Nanobody design against a pyocin S6 family toxin immunity protein

Target, from Pseudomonas helleri: MGDANRELWRGSISVLPLNKSEVTMRLRLTGFFPESTGDDRVKFKFFIDDSLQNSALAIMRWTHLEEALCGEQALTPDQAALFAKLLDEPQIIDLTLFIGCVS

Starting nanobody, numbered sequentially along the chain: EVQLVESGGGLVQPGGSLRLSCAASGRTDGVIIYGWFRQAPGKGRELVASISDDASYTYYPDSVEGRFTISRDNAKRMVYLQMNSLRAEDTAVYYCAATGLRPHGKPRWYWGQGTQVTVSS

Folding the sequences together gives this model.
């Protein structure tokens, strides 16, 4: 384990490497109809791949992926608009959007 | 749904240590994040540590960084919070919490009952 003795954390965030496995945490965007509709089923789901991760972090004003461990976060209207452009999904601005992590 | 039961709270002197335990039961296969929150009198709940379900990632706010350590034992379905160098401002009710994918409904945290930690000389 080449990096078993290496300190991998800064400030309030730390990452310990698993054996030979890679980092498995990914960001996920979900969308719901407005609460007034009474329909609480997921209407949109998008897994943010590595190529989009830095852009997603920037939209959320996060410096580290681990900040998603604070739980699911509702997007502001401005953040929703930025994600709609990032994902080329213009209709998601009509949904109540959340971002979180999966592993 | 997931059920969470905390234990290990108590009275401790400043500079002391305490280990909180949380037993997770019920439907845990959808949990993505386990965390510890605390609530001091007259204040809202604040996250003090979180860990991904596979234990690969942890998060701590600055107020506890370097003093608190979250860990998991997946085989026993346990979540722990090791609290070192305790200070009076750490006095609070501590809650184990979990969140993750639900069959339906907007995201939410599931909470334990809380355990009191009092740091006093």

All structures and effects described here are predictions, and none rests on a binding measurement.

1. I32V/S56G/Y57I is predicted to impair binding severely. In the starting design, CDR1 residue I32 rests against target C101 and V102. In CDR2, S56 grazes target L16, and Y57 lies across V23, M25 and E66. The mutations shorten one hydrophobic side chain, loosen the backbone and remove an aromatic ring. The mutant cannot be placed reliably on the target, so its own contacts are unknown.

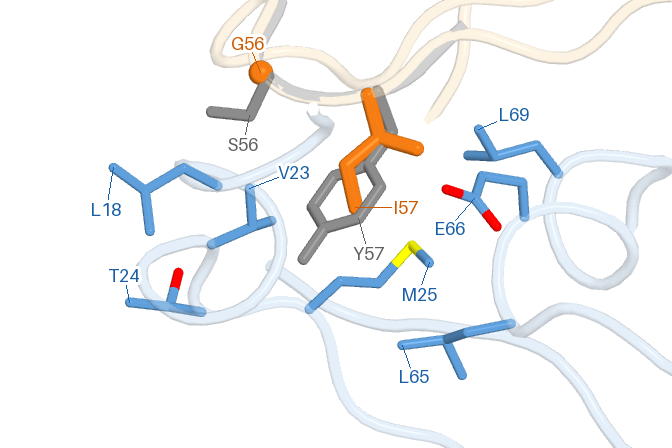
Y57I and S56G near target V23, M25 and E66, with old side chains in gray, new ones in orange and target residues in blue. Dashes in these pictures mark polar contacts in a single prediction; the discussion ignores those that don't recur across predictions.

2. With S50I/S56I/Y57S, predicted affinity decreases sharply. CDR2 residue S50 touches target L69 and hydrogen-bonds to its backbone. Isoleucine is bulkier and has no hydroxyl for such a bond, while serine at 57 is probably too short to cover target V23 and M25. No dependable binding mode emerges, and the starting design remains the running best.

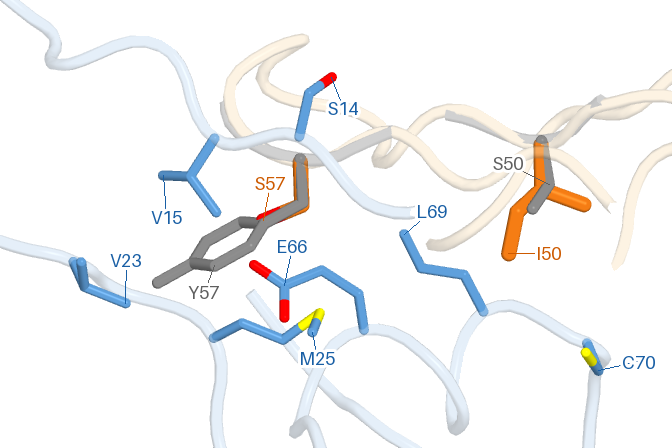
Y57S and S50I overlaid on the earlier pose, near target M25, E66 and L69.

3. S56R/T58I/L101R is predicted to be strongly deleterious, and leaves the nanobody's position uncertain. T58 in CDR2 hydrogen-bonds to the backbone of target S14, which an isoleucine side chain cannot do. L101 in CDR3 lies at the edge of target R28, so an arginine there could bring like charges together.

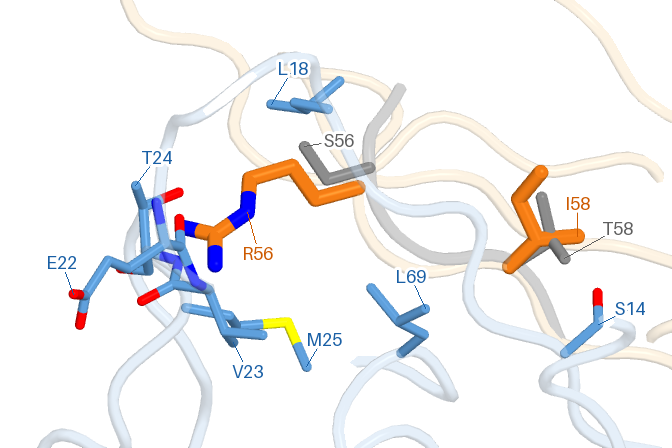
T58I and S56R overlaid on the earlier pose, near target S14, E22 and V23.

4. I32R/Y57T/W109F is far inferior by the score. It puts a long, charged side chain where I32 meets the largely nonpolar target C101 and V102, removes the Y57 ring, and shrinks the CDR3 tryptophan that lies against target G71. Any of these could spoil the fit, and the prediction offers no trustworthy complex in which to tell them apart.

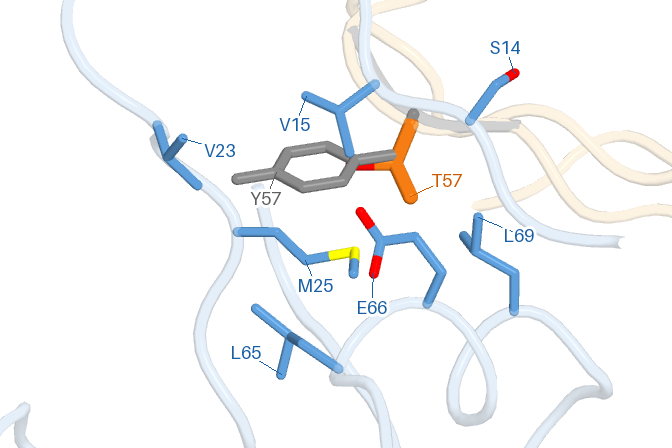
Y57T overlaid on the earlier pose, near target V23, M25 and E66.

5. Predicted affinity decreases greatly for S52G/S56R/Y59N, which finds no well-defined orientation. S52 and S56 have only marginal contacts, whereas Y59 in CDR2 spans target I13, E67, L69 and C70. Replacing that broad ring with a small polar amide is a plausible cause, though it is not tested alone.

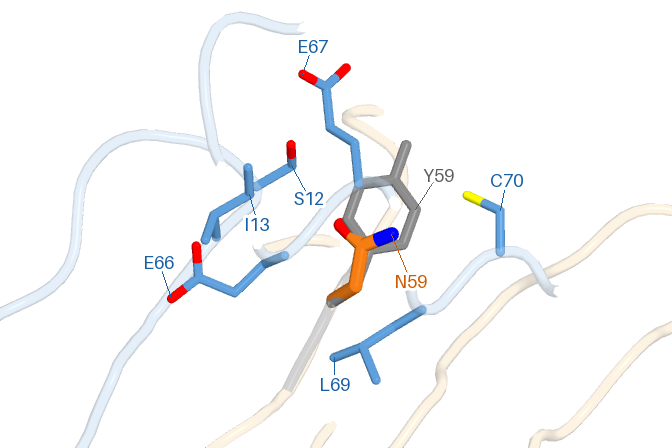
Y59N overlaid on the earlier pose, near target I13, E67, L69 and C70.

6. I33T/I51R/Y57F is predicted to impair binding greatly. CDR1 residue I33 bridges target L69 and C101, a nonpolar spot that threonine would fill less well. I51 just reaches target L69, and arginine adds bulk and charge there. The docking is unreliable even with a ring kept at 57, but the accompanying mutations prevent a verdict on the tyrosine hydroxyl.

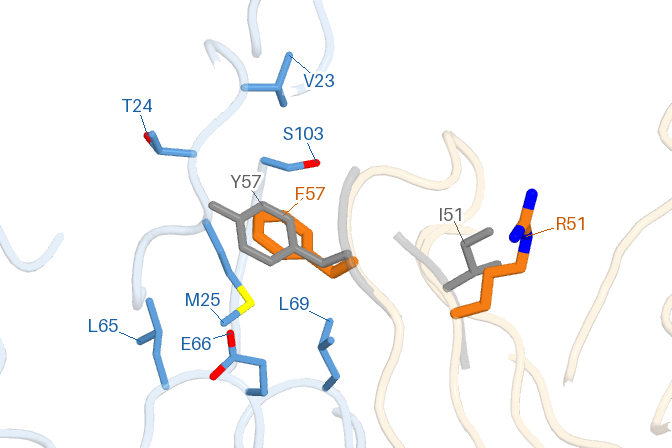
Y57F and I51R near target M25, E66 and L69.

7. For S50G/G105N/P107A, the predicted effect is strongly deleterious, with no settled pose. Glycine at 50 gives up the hydroxyl next to target L69. In CDR3, G105 makes a backbone-to-backbone hydrogen bond with target D40, and P107 nestles against F32, E72 and F98. Glycine permits unusual backbone angles and proline restricts them, so replacing both may reshape the loop.

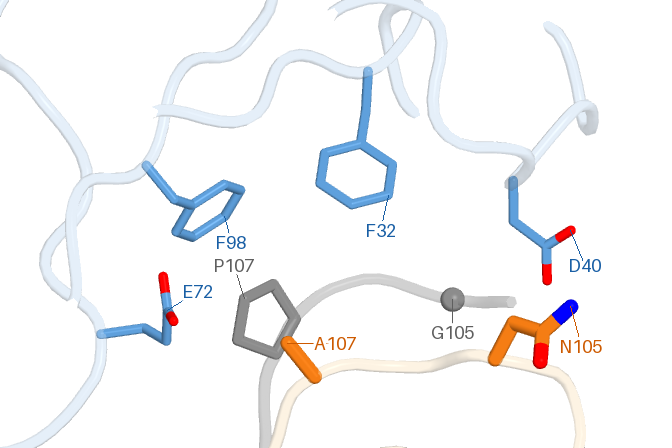
P107A and G105N overlaid on the earlier pose, near target F32, D40, E72 and F98.

8. I33S/D53N/T99Y scores as far inferior to the running best. Serine removes most of the hydrophobic surface that I33 presents to target L69 and C101. D53N neutralizes a CDR2 residue that hydrogen-bonds to target S103, and T99Y adds a large ring at a CDR3 position that only skims target G71. The resulting complex is too uncertain to interpret.

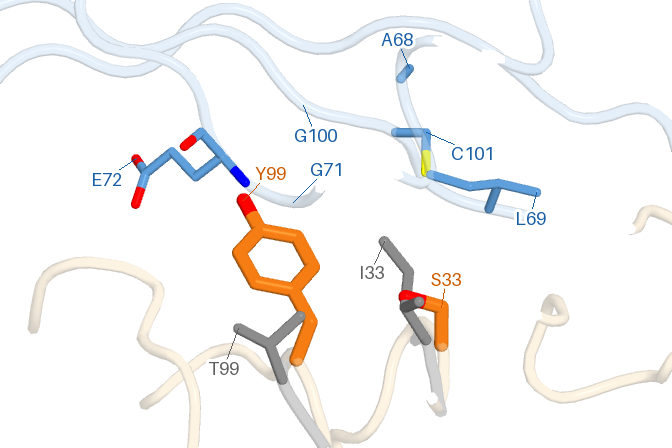
I33S and T99Y near target L69, G71 and C101.

9. I32A/D53N/Y59F is predicted to improve binding greatly and becomes the running best. A32 keeps only a light touch on target C101, and N53 stays near S103 without the hydrogen bond. F59 still covers target L69 and C70 but no longer I13 and E67, while Y57 gains contact with L65. Since the mutated residues mostly lose contacts, these do not explain the gain. A smaller residue at 32 may let the nanobody settle more comfortably, but no mutant isolates this. D53N, also present in mutant 8, is evidently compatible with a well-defined predicted complex.

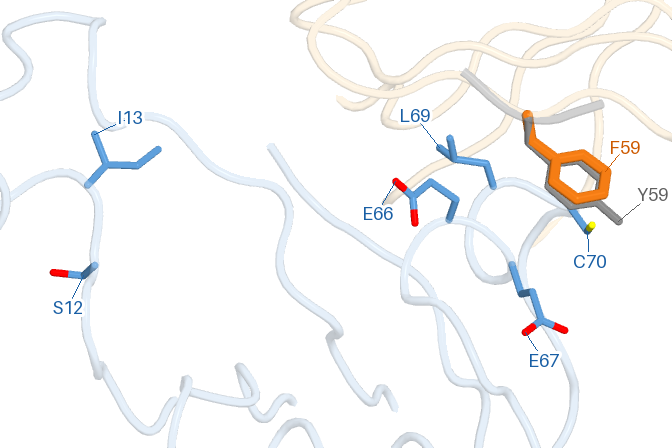
Y59F near target I13, E67, L69 and C70.

10. I33L/D54N/F59H brings a large decrease in predicted affinity, and the pose becomes doubtful. Leucine at 33 is still hydrophobic, but its different branching may fit less well between target L69 and C101. Histidine offers L69 and C70 a smaller, more polar ring than F59. D54 in CDR2 touches target S103 and hydrogen-bonds to it through its own backbone, a bond that asparagine could in principle keep.

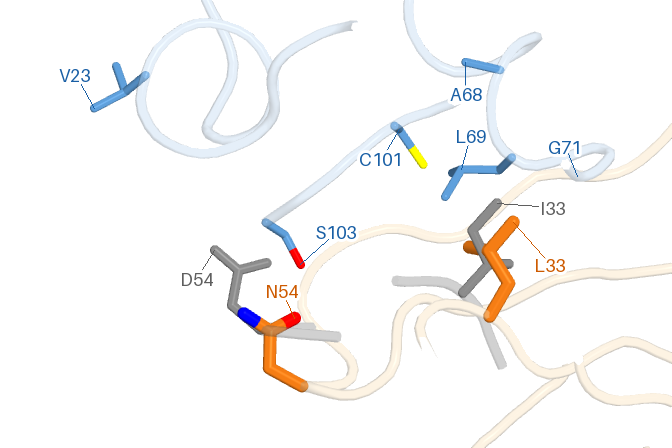
I33L and D54N near target L69, C101 and S103.

11. N53D/D54S/F59Y is superior by the score and is carried forward, with A32 retained. It restores the starting residues at 53 and 59, yet the contacts at the mutated positions stay the same. D53 brushes target S103, S54 keeps the contact and backbone hydrogen bond with S103, and Y59 covers L69 and C70. Moving the negative charge from 54 to 53 may suit this end of the target chain, but the contacts show no clear cause. This mutant differs from the start only by I32A/D54S, so that pair suffices for a large predicted gain.

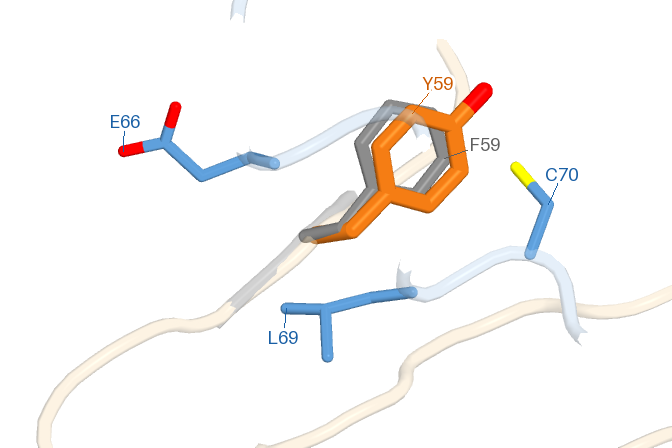
F59Y near target E66, L69 and C70.

12. I33D/T99V/L101V is predicted to be highly deleterious. Aspartate places a charge where I33 meets target L69 and C101, and burying it would probably be costly. T99 is only just in reach of target E72, while L101 now lies along R28 and valine would shorten it. The model gives no credible arrangement for this mutant.

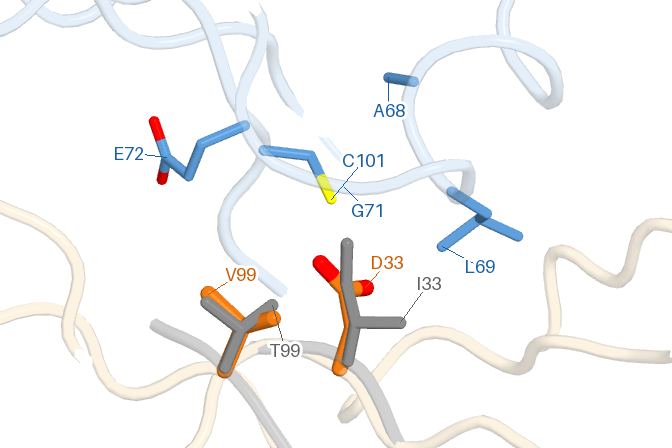
I33D and T99V overlaid on the earlier pose, near target L69, E72 and C101.

13. S50R/S54D/Y59G is predicted to impair binding drastically, and no clear docking position remains. Arginine may crowd the spot where S50 bonds to the backbone of target L69, and glycine strips away the ring over L69 and C70. D54 is already present in the successful mutant 9, which makes the changes at 50 and 59 the likelier causes.

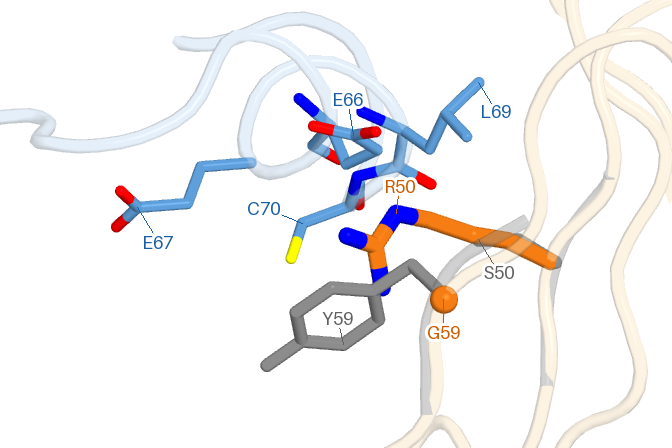
S50R and Y59G overlaid on the earlier pose, near target E66, L69 and C70.

14. With Y57T/T99R/P107N, predicted affinity decreases steeply and the pose is unresolved. Y57 in the running best covers target T24, M25 and E66, more surface than threonine is likely to reach. Asparagine replaces the proline that faces the rings of target F32 and F98. Arginine at 99 could in principle pair with target E72, but the combination shows no benefit.

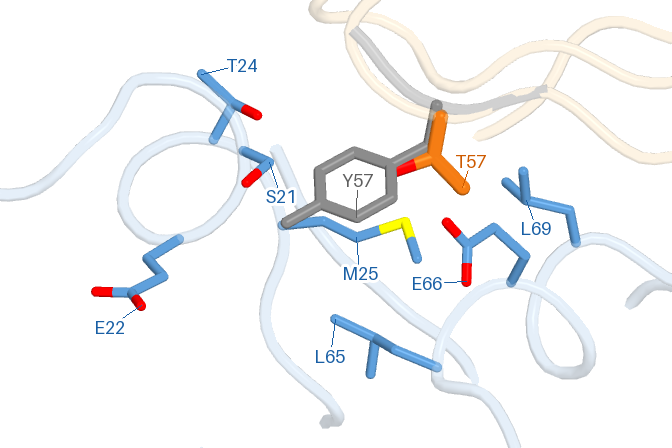
Y57T overlaid on the earlier pose, near target T24, M25 and E66.

15. P103G/H104K/K106R, all in CDR3, is inferior by the score. K106 lies along target F32, T96 and F98. R106 keeps F32 but turns toward E35 and D40, forming salt bridges with both and a hydrogen bond to the F33 backbone. Meanwhile, positions 103 and 104 lose their contacts with the target R41/V42 loop. The backbone bond from G105 to target D40 also disappears, as does the packing of L101 against R28 and of S54 against S103. The new charge pairs apparently do not repay these losses, and the mutant is not kept.

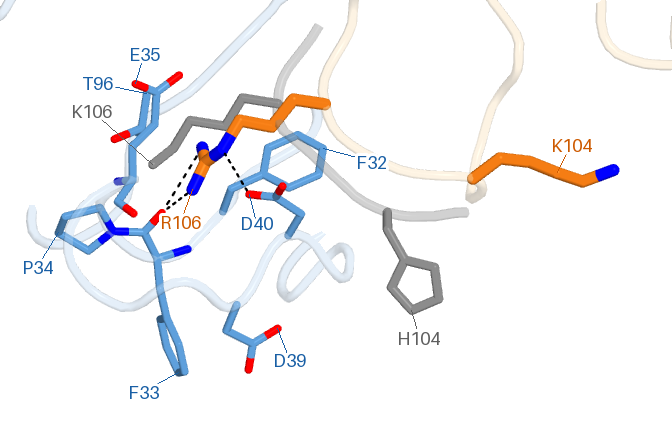
K106R and H104K near target F32, F33, E35 and D40.

16. Y57F/Y59F/P103D is predicted to be strongly deleterious, and the pose shifts. D103 forms salt bridges with target R28 and K45 and a backbone hydrogen bond with V42. F57 extends its contacts to target V23 and S103, and F59 to E66 and E67. Binder S56, L101 and R102 also gain contacts. However, S54 loses both its hydrogen bond and its packing with target S103, and H104 leaves R41. The new charge pairs may pull the nanobody out of a better position, though the loss of the tyrosine hydroxyls could also contribute.

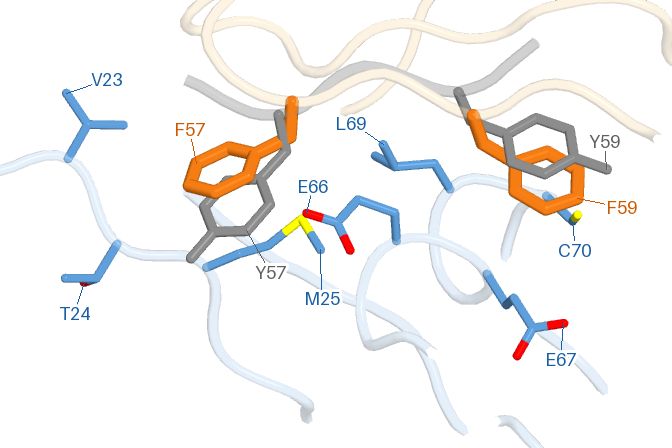
Y57F and Y59F near target M25, E66, L69 and C70.

The best design overall is mutant 11, which carries I32A/D54S relative to the start. It is far superior to the start by the score, and its interface is predicted with confidence.

Final nanobody: EVQLVESGGGLVQPGGSLRLSCAASGRTDGVAIYGWFRQAPGKGRELVASISDSASYTYYPDSVEGRFTISRDNAKRMVYLQMNSLRAEDTAVYYCAATGLRPHGKPRWYWGQGTQVTVSS

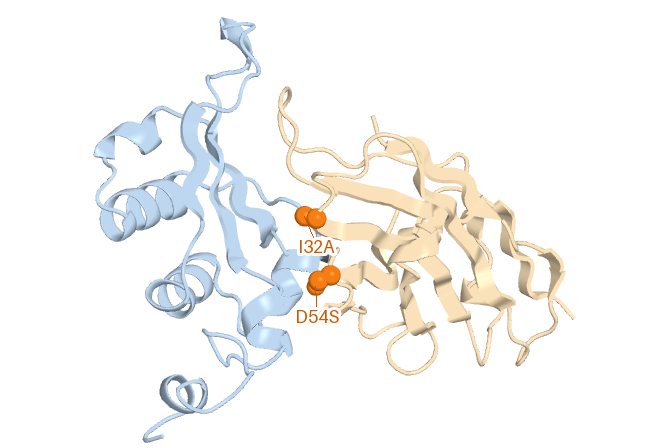
The final complex, with the target in pale blue, the nanobody in pale orange and the side chains that differ from the start as orange spheres.

The predictions favor a binder that covers the target helix around L69 and C70. Binder I33 supplies a branched hydrophobic side chain between L69 and C101, and S50 a small hydroxyl for the L69 backbone. Position 59 suits an aromatic ring, with both tyrosine and phenylalanine appearing in improved designs, and framework L47 adds contact with C70. Y57 covers neighboring target T24, M25 and E66. Alanine at 32 and serine at 54 are favored as a pair, with the backbone of 54 bonded to target S103.

In CDR3, the predictions favor keeping K106 and P107 against target F32 and F98, and G105 for its backbone bond to D40. L101, H104 and W109 complete this side of the interface against target R28, R41 and G71, respectively.

Every mutant that replaces I33, S50, Y57 or P107 has much lower predicted affinity, as does every one with asparagine, histidine or glycine at 59. These mutations always come in combination, so they mark risks rather than proven individual requirements. The predictions also disfavor adding CDR3 salt bridges at the expense of the existing contacts with target S103 and the D40/R41 loop.